The target is a DUF2922 domain-containing protein from Turicibacter.

Target sequence: MEETYTLTCKFKDTENKTRSIEINNPTEDLSDDKILDFMNYVIDSEVLVLNELQPDLKYASIAGACLTTKRVEEITLV

Starting antibody Fv, with heavy (HC) and light (LC) chains each numbered sequentially: VH: QVQLVQSGAEVKKPGASVKVSCKASGYGSKYYDMHWVRQAPGQGLEWMGYIIMKYGLAKYNEKFKGKATMTSDTSASTAYMELSSLRSDDTAVYYCARLGFGFDEGLAYWGQGTTVTVSS VL: DIVMTQSPSTLSASVGDRVTITCKASQSISNDLAWYQQKPGKAPKLLISDASSLASGVPSRFSGSGSGTEFTLTISSLQPDDFATYFCQQDYSGLWTFGQGTKLEIK

A model of the two together, with the target as the first chain:
């Protein structure tokens, strides 16, 4: 059995466009509080650049988060 | 738990202005946009726009530009909406509302509404 | 503007009935549709987001379906608490719009 995880963090930017950050296979002890802390940090720090030609374009607010689990289980045919 | 508490009902004369407040309790209010929705008596819901709480940056439904001014005070976890040059057809209930926590794009949290009545 | 048109405008039904309310968009909105319930004197309550995702605390007798331009809200077995006005809303565009509402009345 093989499981893979994708964390999708959804934001609105300062122009009301949806922006997502995807993290593949995040840590195993990921909690809602840790996800919120990360998203708050992205908003507070302003370190991520959405477009170098638009320096005022920023991650502005939380629009949601989800953890997608893909499970692959092979069926043994005998 | 997120709660949105709005200021009380207002009765105004035509030509006056009114400022409605919406105080958010709960986790991280500055990280969410605050939406404003109006409902005229016996009518449906009408989206007015939203404010990005952290930056105090408002985006308006074009219909309400010049009528509504949205501001925020993140230190007080409060959004404000001011309506200017009031007319009788501005009589309505005004709601603040906010998105939920999940991947839902729905307005999961609503204030109780502020009734603004404009009459001579 | 994306116009959201609900039908019927008023619906009379009895406890236990299966009820369906339709919402049509003037252009494709993918699945970016929410449903709200509102009782007199109260704020709207979110029922469904993304056309079919049931909001927290909403009874499973509520369901949503559809994509593109046509969407439905279904109540599988009407309860006394379900008599209210229902609104659809699109969040596909930067200008959010609501349907005109459907009033669900007791027969």
């Amino acid at each position: 059995m093989e499981e893979t995880y994708t964390l999708t963090c959804k934001f609105k930017d300062t122009e009301n466009k949806t922006r997502s950050i995807e993290i593949n296979n995040p840590t195993e002890d990921l909690s809602d509080d840790k996800i919120l802390d990360f998203m708050n940090y992205v908003i507070d720090s302003e370190v991520l650049v959405l477009n170098e030609l638009q320096p005022d374009l920023k991650y502005a607010s939380i629009a949601g988060a989800c953890l997608t689990t893909k499970r692959v289980e092979e069926i043994t045919l005998v | 738990q997120v709660q949105l508490v709005q200021s009380g009902a207002e009765v105004k004369k035509p030509g006056a202005s009114v400022k409605v407040s919406c105080k958010a309790s709960g986790y991280g209010s500055k990280y969410y946009d605050m939406h404003w929705v109006r409902q005229a008596p016996g009518q449906g819901l009408e989206w007015m726009g939203y404010i990005i709480m952290k930056y105090g940056l408002a985006k308006y439904n074009e219909k309400f530009k010049g009528k509504a001014t949205m501001t925020s005070d993140t230190s007080a976890s409060t959004a404000y909406m001011e309506l200017s040059s009031l007319r009788s057809d501005d009589t309505a209930v005004y709601y603040c509302a906010r998105l939920g926590f999940g991947f839902d794009e729905g307005l999961a949290y609503w204030g109780q509404g502020t009734t603004v009545t404009v009459s001579s | 503007d994306i116009v959201m048109t609900q039908s019927p405008s008023t619906l009379s039904a009895s406890v236990g009935d299966r009820v369906t309310i339709t919402c049509k968009a003037s252009q494709s909105i993918s699945n970016d549709l929410a449903w709200y319930q509102q009782k007199p004197g109260k704020a709207p309550k979110l029922l469904i987001s993304d056309a079919s995702s049931l909001a927290s605390g909403v009874p499973s007798r509520f369901s949503g379906s559809g994509s593109g331009t046509e969407f439905t809200l279904t109540i599988s077995s009407l309860q006394p608490d379900d008599f209210a006005t229902y609104f659809c809303q699109q969040d596909y565009s930067g200008l959010w719009t609501f349907g005109q509402g459907t009033k669900l009345e007791i027969k």

All structures and binding effects described here are computed, not measured.

What does HC p.Ile52Asn + p.Leu99Ile do? Ile52 rests against target Thr14 and Ala60, while Leu99 only grazes target Ala63.

Prediction: A large gain, making this design the parent, the one on which further substitutions are built. HC Asn52 stays against Ala60 and hydrogen-bonds to its backbone, HC Ile99 settles onto Ala63, and HC Phe103 adds a backbone hydrogen bond with target Ala65. Either substitution could be responsible.

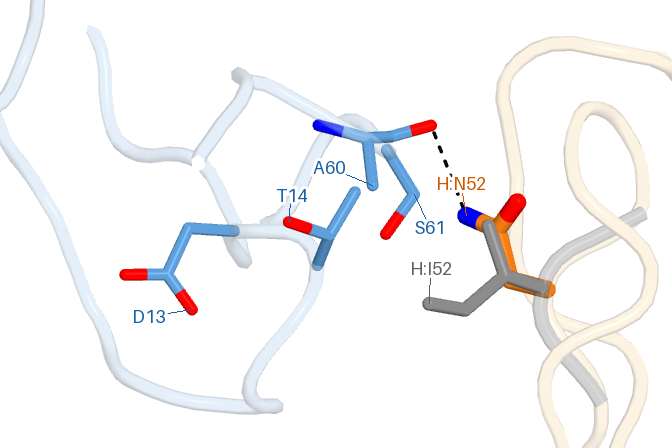
HC p.Ile52Asn near target Thr14 and Ala60, with the old side chain gray, the new one orange and target residues blue. Here and below, any dashes link polar atoms that lie close in one sampled model; the text follows the consensus of the predictions, so the two can differ.

How does HC p.Asp33Asn + p.Leu57Thr + p.Phe101Trp fare? Asp33 hydrogen-bonds to target Ser61, Leu57 contacts target Thr14, and Phe101 lies against target Asp32, Ile35 and Leu36.

Prediction: It scores below the parent and is set aside. HC Asn33 keeps the Ser61 bond, but HC Thr57 hardly reaches the target and HC Trp101 loses Ile35. HC Phe103 also gives up its backbone bond to target Ala65. A looser fit may explain the loss.

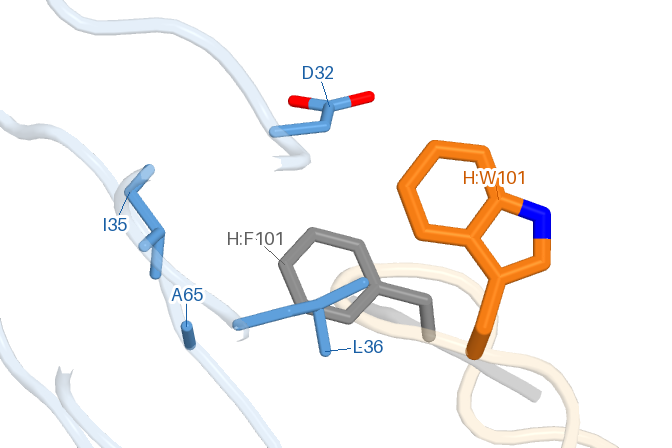
HC p.Phe101Trp beside target Asp32, Ile35, Leu36 and Ala65.

What follows from HC p.Tyr50Ser + p.Lys59Ser + p.Gly102Phe? Tyr50 and Lys59 both touch target Asn16, Tyr50 with a hydrogen bond, and Gly102 bonds backbone to backbone with target Ala65.

Prediction: A gain, and all three substitutions carry forward. HC Ser50 makes no lasting contact, while HC Ser59 takes over hydrogen bonding to Asn16. HC Phe102 loses the backbone bond but covers target Asp32, Ile35 and Ala65, plausibly burying surface that glycine cannot.

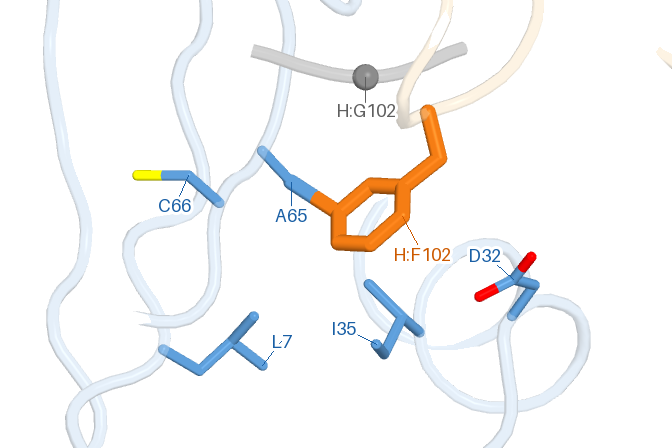
HC p.Gly102Phe among target Asp32, Ile35 and Ala65.

What if HC p.Ser50Tyr restores the tyrosine? Ser50 has no stable partner on the target.

Prediction: The design falls below the parent, so serine stays. HC Tyr50 again touches and hydrogen-bonds to target Asn16, but HC Ser59 loses its own bond there, and HC Lys30 loses its salt bridge to target Asp44. The bulky ring may displace a more favorable arrangement around Asn16.

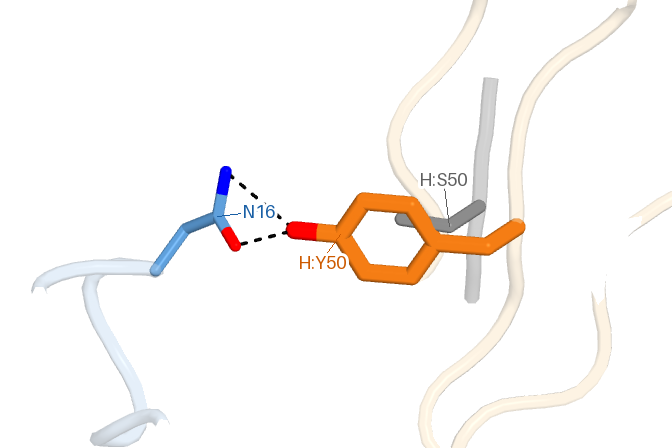
HC p.Ser50Tyr next to target Asn16.

How does HC p.Phe102Leu compare? Phe102 sits against target Asp32, Ile35 and Ala65.

Prediction: It scores above the parent and replaces it. HC Leu102 keeps those contacts, adds target Leu36 and recovers the backbone hydrogen bond with Ala65. A smaller, branched hydrophobic side chain seems to fill the space between the target's helix and strand while letting the backbones pair.

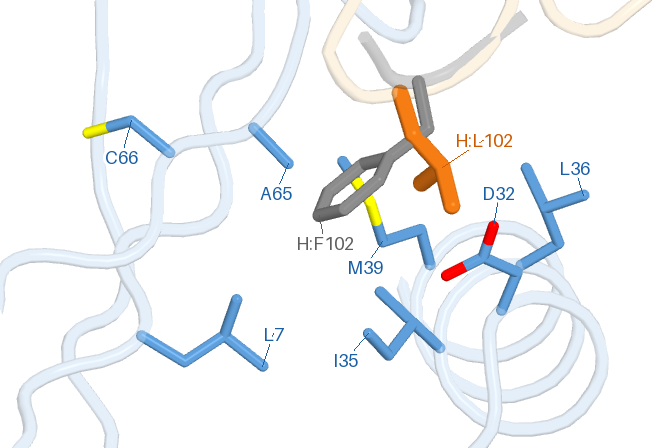
HC p.Phe102Leu among target Asp32, Ile35, Leu36 and Ala65.

What is the effect of HC p.Tyr32Val? Tyr32 leans on target Ile62.

Prediction: A large loss, and the parent stands. HC Val32 only brushes target Ser61 and Ile62, and HC Glu105 loses its contact with target Gly64 and its hydrogen bond to the Ala65 backbone. Valine is probably too short to keep the antibody seated along this strand.

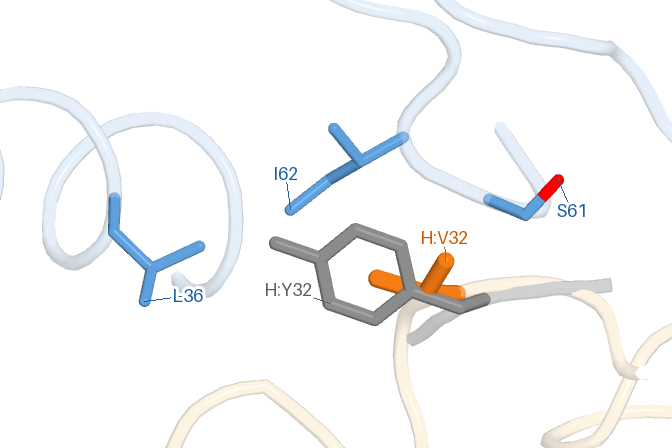
HC p.Tyr32Val near target Leu36, Ser61 and Ile62.

What happens with HC p.Tyr55Arg? Tyr55 contacts target Thr14, Lys58 and Ala60 and hydrogen-bonds to target Glu46.

Prediction: Arginine scores below tyrosine and is not kept. HC Arg55 forms a salt bridge with Glu46 and still touches Thr14 and Lys58, but neither it nor HC Asn52 now lies against Ala60. The charge pair apparently cannot make up for the fit of a flat ring.

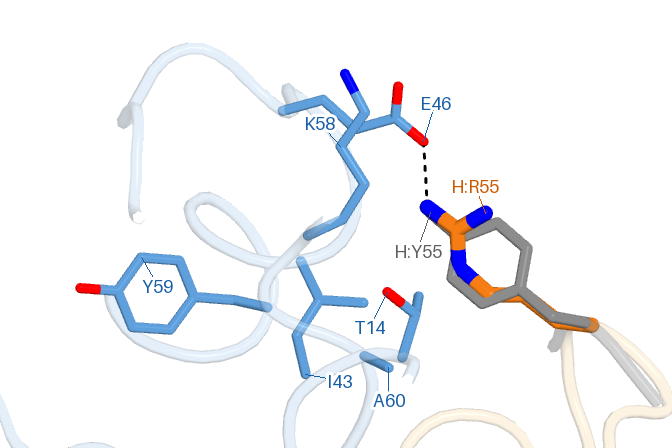
HC p.Tyr55Arg with target Thr14, Glu46, Lys58 and Ala60.

What does HC p.Phe101Asn do? In the parent, Phe101 touches target Leu36.

Prediction: Essentially no change, and the parent is retained. HC Asn101 makes no persistent contact, which suggests that the ring adds little here, perhaps because HC Leu102 also covers Leu36.

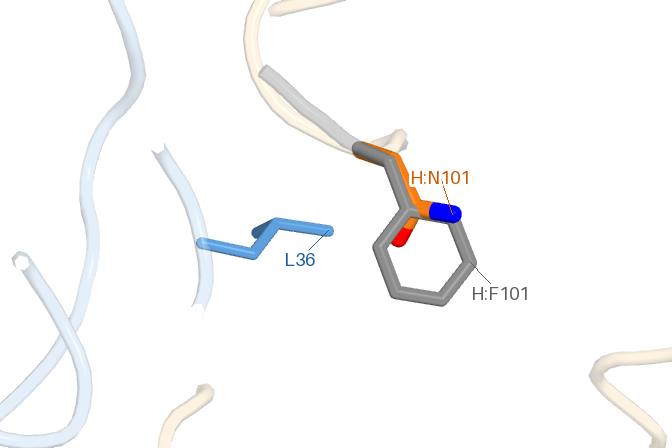
HC p.Phe101Asn beside target Leu36.

How does HC p.Asp33Asn + p.Tyr55Lys + p.Leu57Thr fare? Asp33 bonds to target Ser61, Tyr55 meets target Thr14, Glu46, Lys58 and Ala60, and Leu57 also rests on Thr14.

Prediction: The combination brings a loss and is dropped. HC Asn33 holds Ser61, and HC Lys55 keeps Thr14 and forms a salt bridge with Glu46, but it leaves Lys58 and Ala60. HC Thr57 falls out of steady contact. As with arginine, lost ring packing is a likely cause, though the shorter residue at HC 57 may contribute.

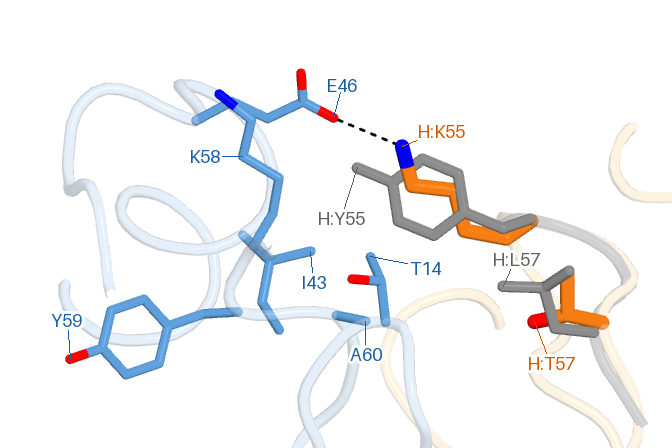
HC p.Tyr55Lys + p.Leu57Thr near target Thr14, Glu46, Lys58 and Ala60.

What about HC p.Asp33Asn alone? Asp33 makes a hydrogen bond to target Ser61.

Prediction: It scores about level with the parent, which stays. HC Asn33 bonds to both Ser61 and target Asn16, so the negative charge appears dispensable. The earlier losses involving this substitution therefore probably arise from its companions.

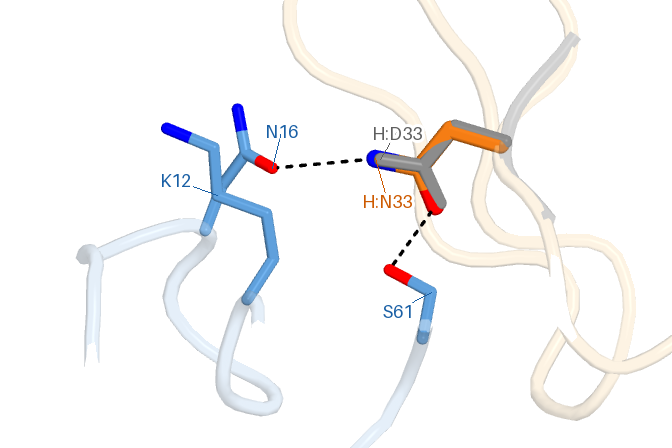
HC p.Asp33Asn with target Lys12, Asn16 and Ser61.

What comes of HC p.Tyr31Val? Tyr31 lies against target Asn40, Ile43, Asp44 and Ile62, hydrogen-bonds to Asp44 and pairs its backbone with that of Ile62.

Prediction: The design scores far below the parent and is discarded. The antibody can no longer be placed reliably on the target, so no new contacts can be described. Valine presumably cannot span helix and strand as tyrosine does.

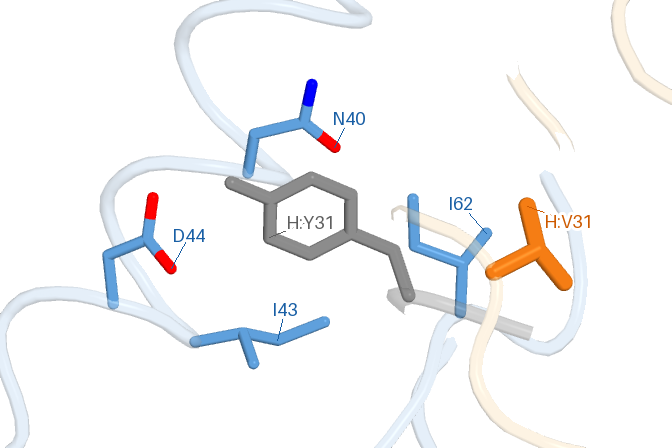
HC p.Tyr31Val laid onto the parent's pose, with target Asn40, Ile43, Asp44 and Ile62.

How does HC p.Tyr31Phe + p.Tyr32Arg + p.Ser59Asn compare? Both tyrosines contact target Ile62, Tyr31 also meets the target helix and bonds to its Asp44, and Ser59 bonds to target Asn16.

Prediction: A loss, leaving the parent in place. HC Phe31 keeps the helix contacts and backbone pairing but has no hydroxyl for Asp44. HC Arg32 still reaches Ile62, HC Asn59 merely skims Asn16, and HC Leu102 loses its backbone bond with target Ala65. The missing hydrogen bonds may matter, but no single substitution can be blamed.

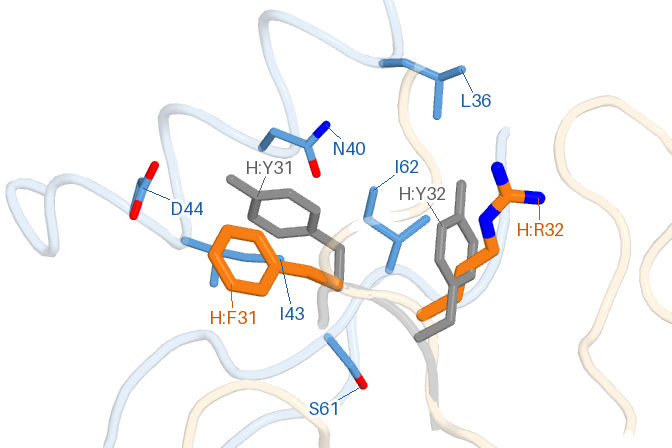
HC p.Tyr31Phe + p.Tyr32Arg beside target Asn40, Ile43, Asp44 and Ile62.

What results from HC p.Tyr32Leu + p.Ile99Asp + p.Phe101Met? The parent's residues touch target Ile62, Ala63 and Leu36, respectively.

Prediction: This design lands below the parent and goes no further. HC Leu32 and Met101 preserve their contacts, but HC Asp99 lets go of Ala63, and HC Glu105 loses target Gly64 and Ala65. A carboxylate may suit the nonpolar Ala63 poorly. However, HC p.Tyr32Val disturbs Glu105 in the same way, so removing that ring could also contribute.

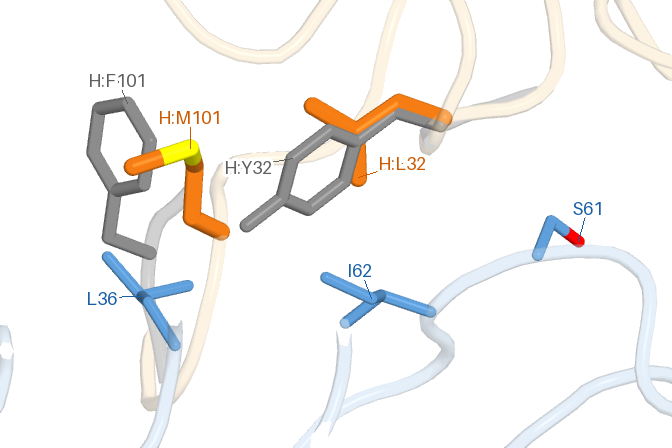
HC p.Tyr32Leu + p.Phe101Met near target Leu36, Ser61 and Ile62.

What if HC p.Ile99Leu brings back the leucine? Ile99 rests on target Ala63.

Prediction: The result is neutral, and isoleucine remains. HC Leu99 covers Ala63 too, so either hydrophobic isomer seems to serve. This points to HC Asn52, with its bond to the target Ala60 backbone, as the likely source of the first design's large predicted gain.

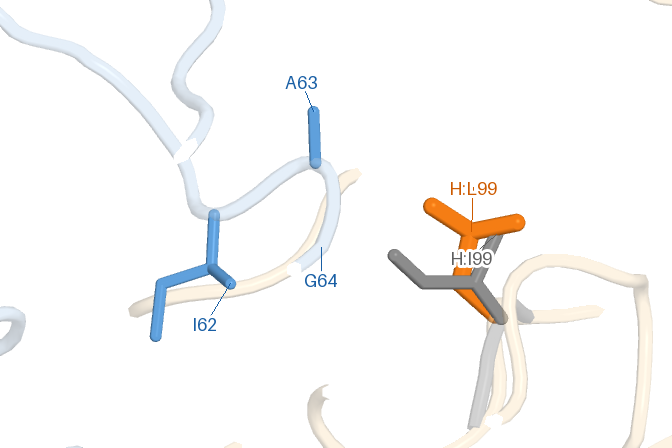
HC p.Ile99Leu alongside target Ile62, Ala63 and Gly64.

What does HC p.Tyr55Leu + p.Phe101Tyr + p.Phe103Glu do? Tyr55 engages target Thr14, Glu46, Lys58 and Ala60, Phe101 touches target Leu36, and Phe103 covers target Ala65 and Cys66.

Prediction: It scores below the parent and is not adopted. HC Leu55 loses the Glu46 bond and scarcely reaches Thr14 and Ala60. HC Tyr101 keeps Leu36, while HC Glu103 retains only Cys66. Reduced packing at HC 55, HC 103 or both is the likely cost.

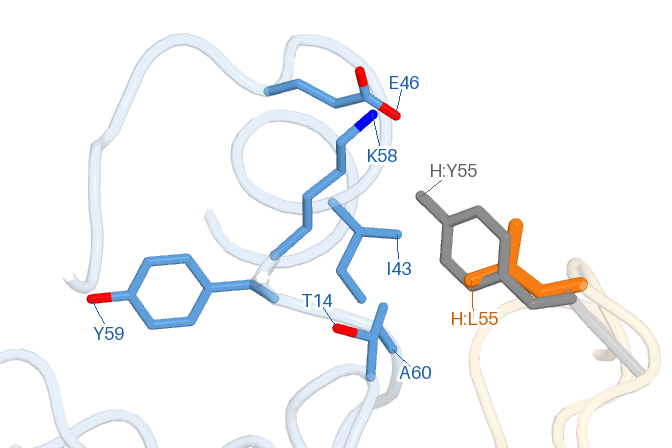
HC p.Tyr55Leu with target Thr14, Glu46, Lys58 and Ala60.

Which design is best overall? It carries HC p.Tyr50Ser + p.Ile52Asn + p.Lys59Ser + p.Leu99Ile + p.Gly102Leu and scores far above the start. Its interface is modelled with confidence, with the contacts coming from HC rather than LC.

Its sequence: VH: QVQLVQSGAEVKKPGASVKVSCKASGYGSKYYDMHWVRQAPGQGLEWMGSINMKYGLASYNEKFKGKATMTSDTSASTAYMELSSLRSDDTAVYYCARIGFLFDEGLAYWGQGTTVTVSS VL: DIVMTQSPSTLSASVGDRVTITCKASQSISNDLAWYQQKPGKAPKLLISDASSLASGVPSRFSGSGSGTEFTLTISSLQPDDFATYFCQQDYSGLWTFGQGTKLEIK

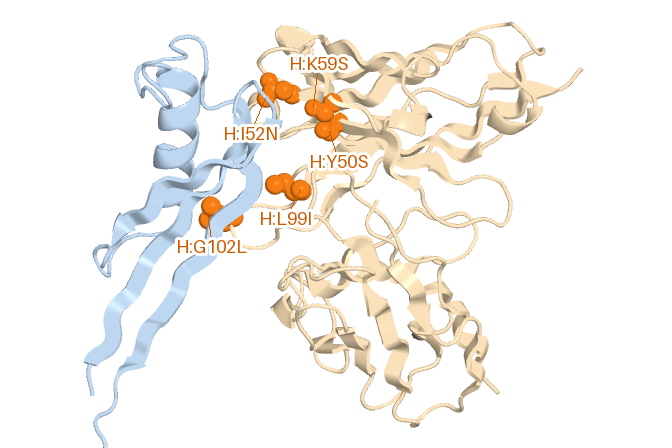
The whole final complex, with the target pale blue, the binder pale orange and side chains that differ from the start as orange spheres.

What does this target want from a binder? The predictions favor hydrogen bonds to the target backbone at Ala60, Ile62 and Ala65, surrounded by close packing. Tyrosines at HC 31 and 32 appear central, the first bridging helix and strand and the second covering Ile62. Asparagine is favored at HC 52 for its polar amide, and tyrosine at HC 55 for its ring and its bond to target Glu46. At HC 102, leucine fits better than phenylalanine. A small serine at HC 50 leaves target Asn16 to HC Ser59.

HC 99 accepts leucine or isoleucine, HC 33 accepts aspartate or asparagine, and HC 101 can do without its ring. The predictions argue against valine at HC 31 or 32, tyrosine at HC 50 alongside Ser59, and trading the ring at HC 55 for a positive charge, even when a salt bridge results.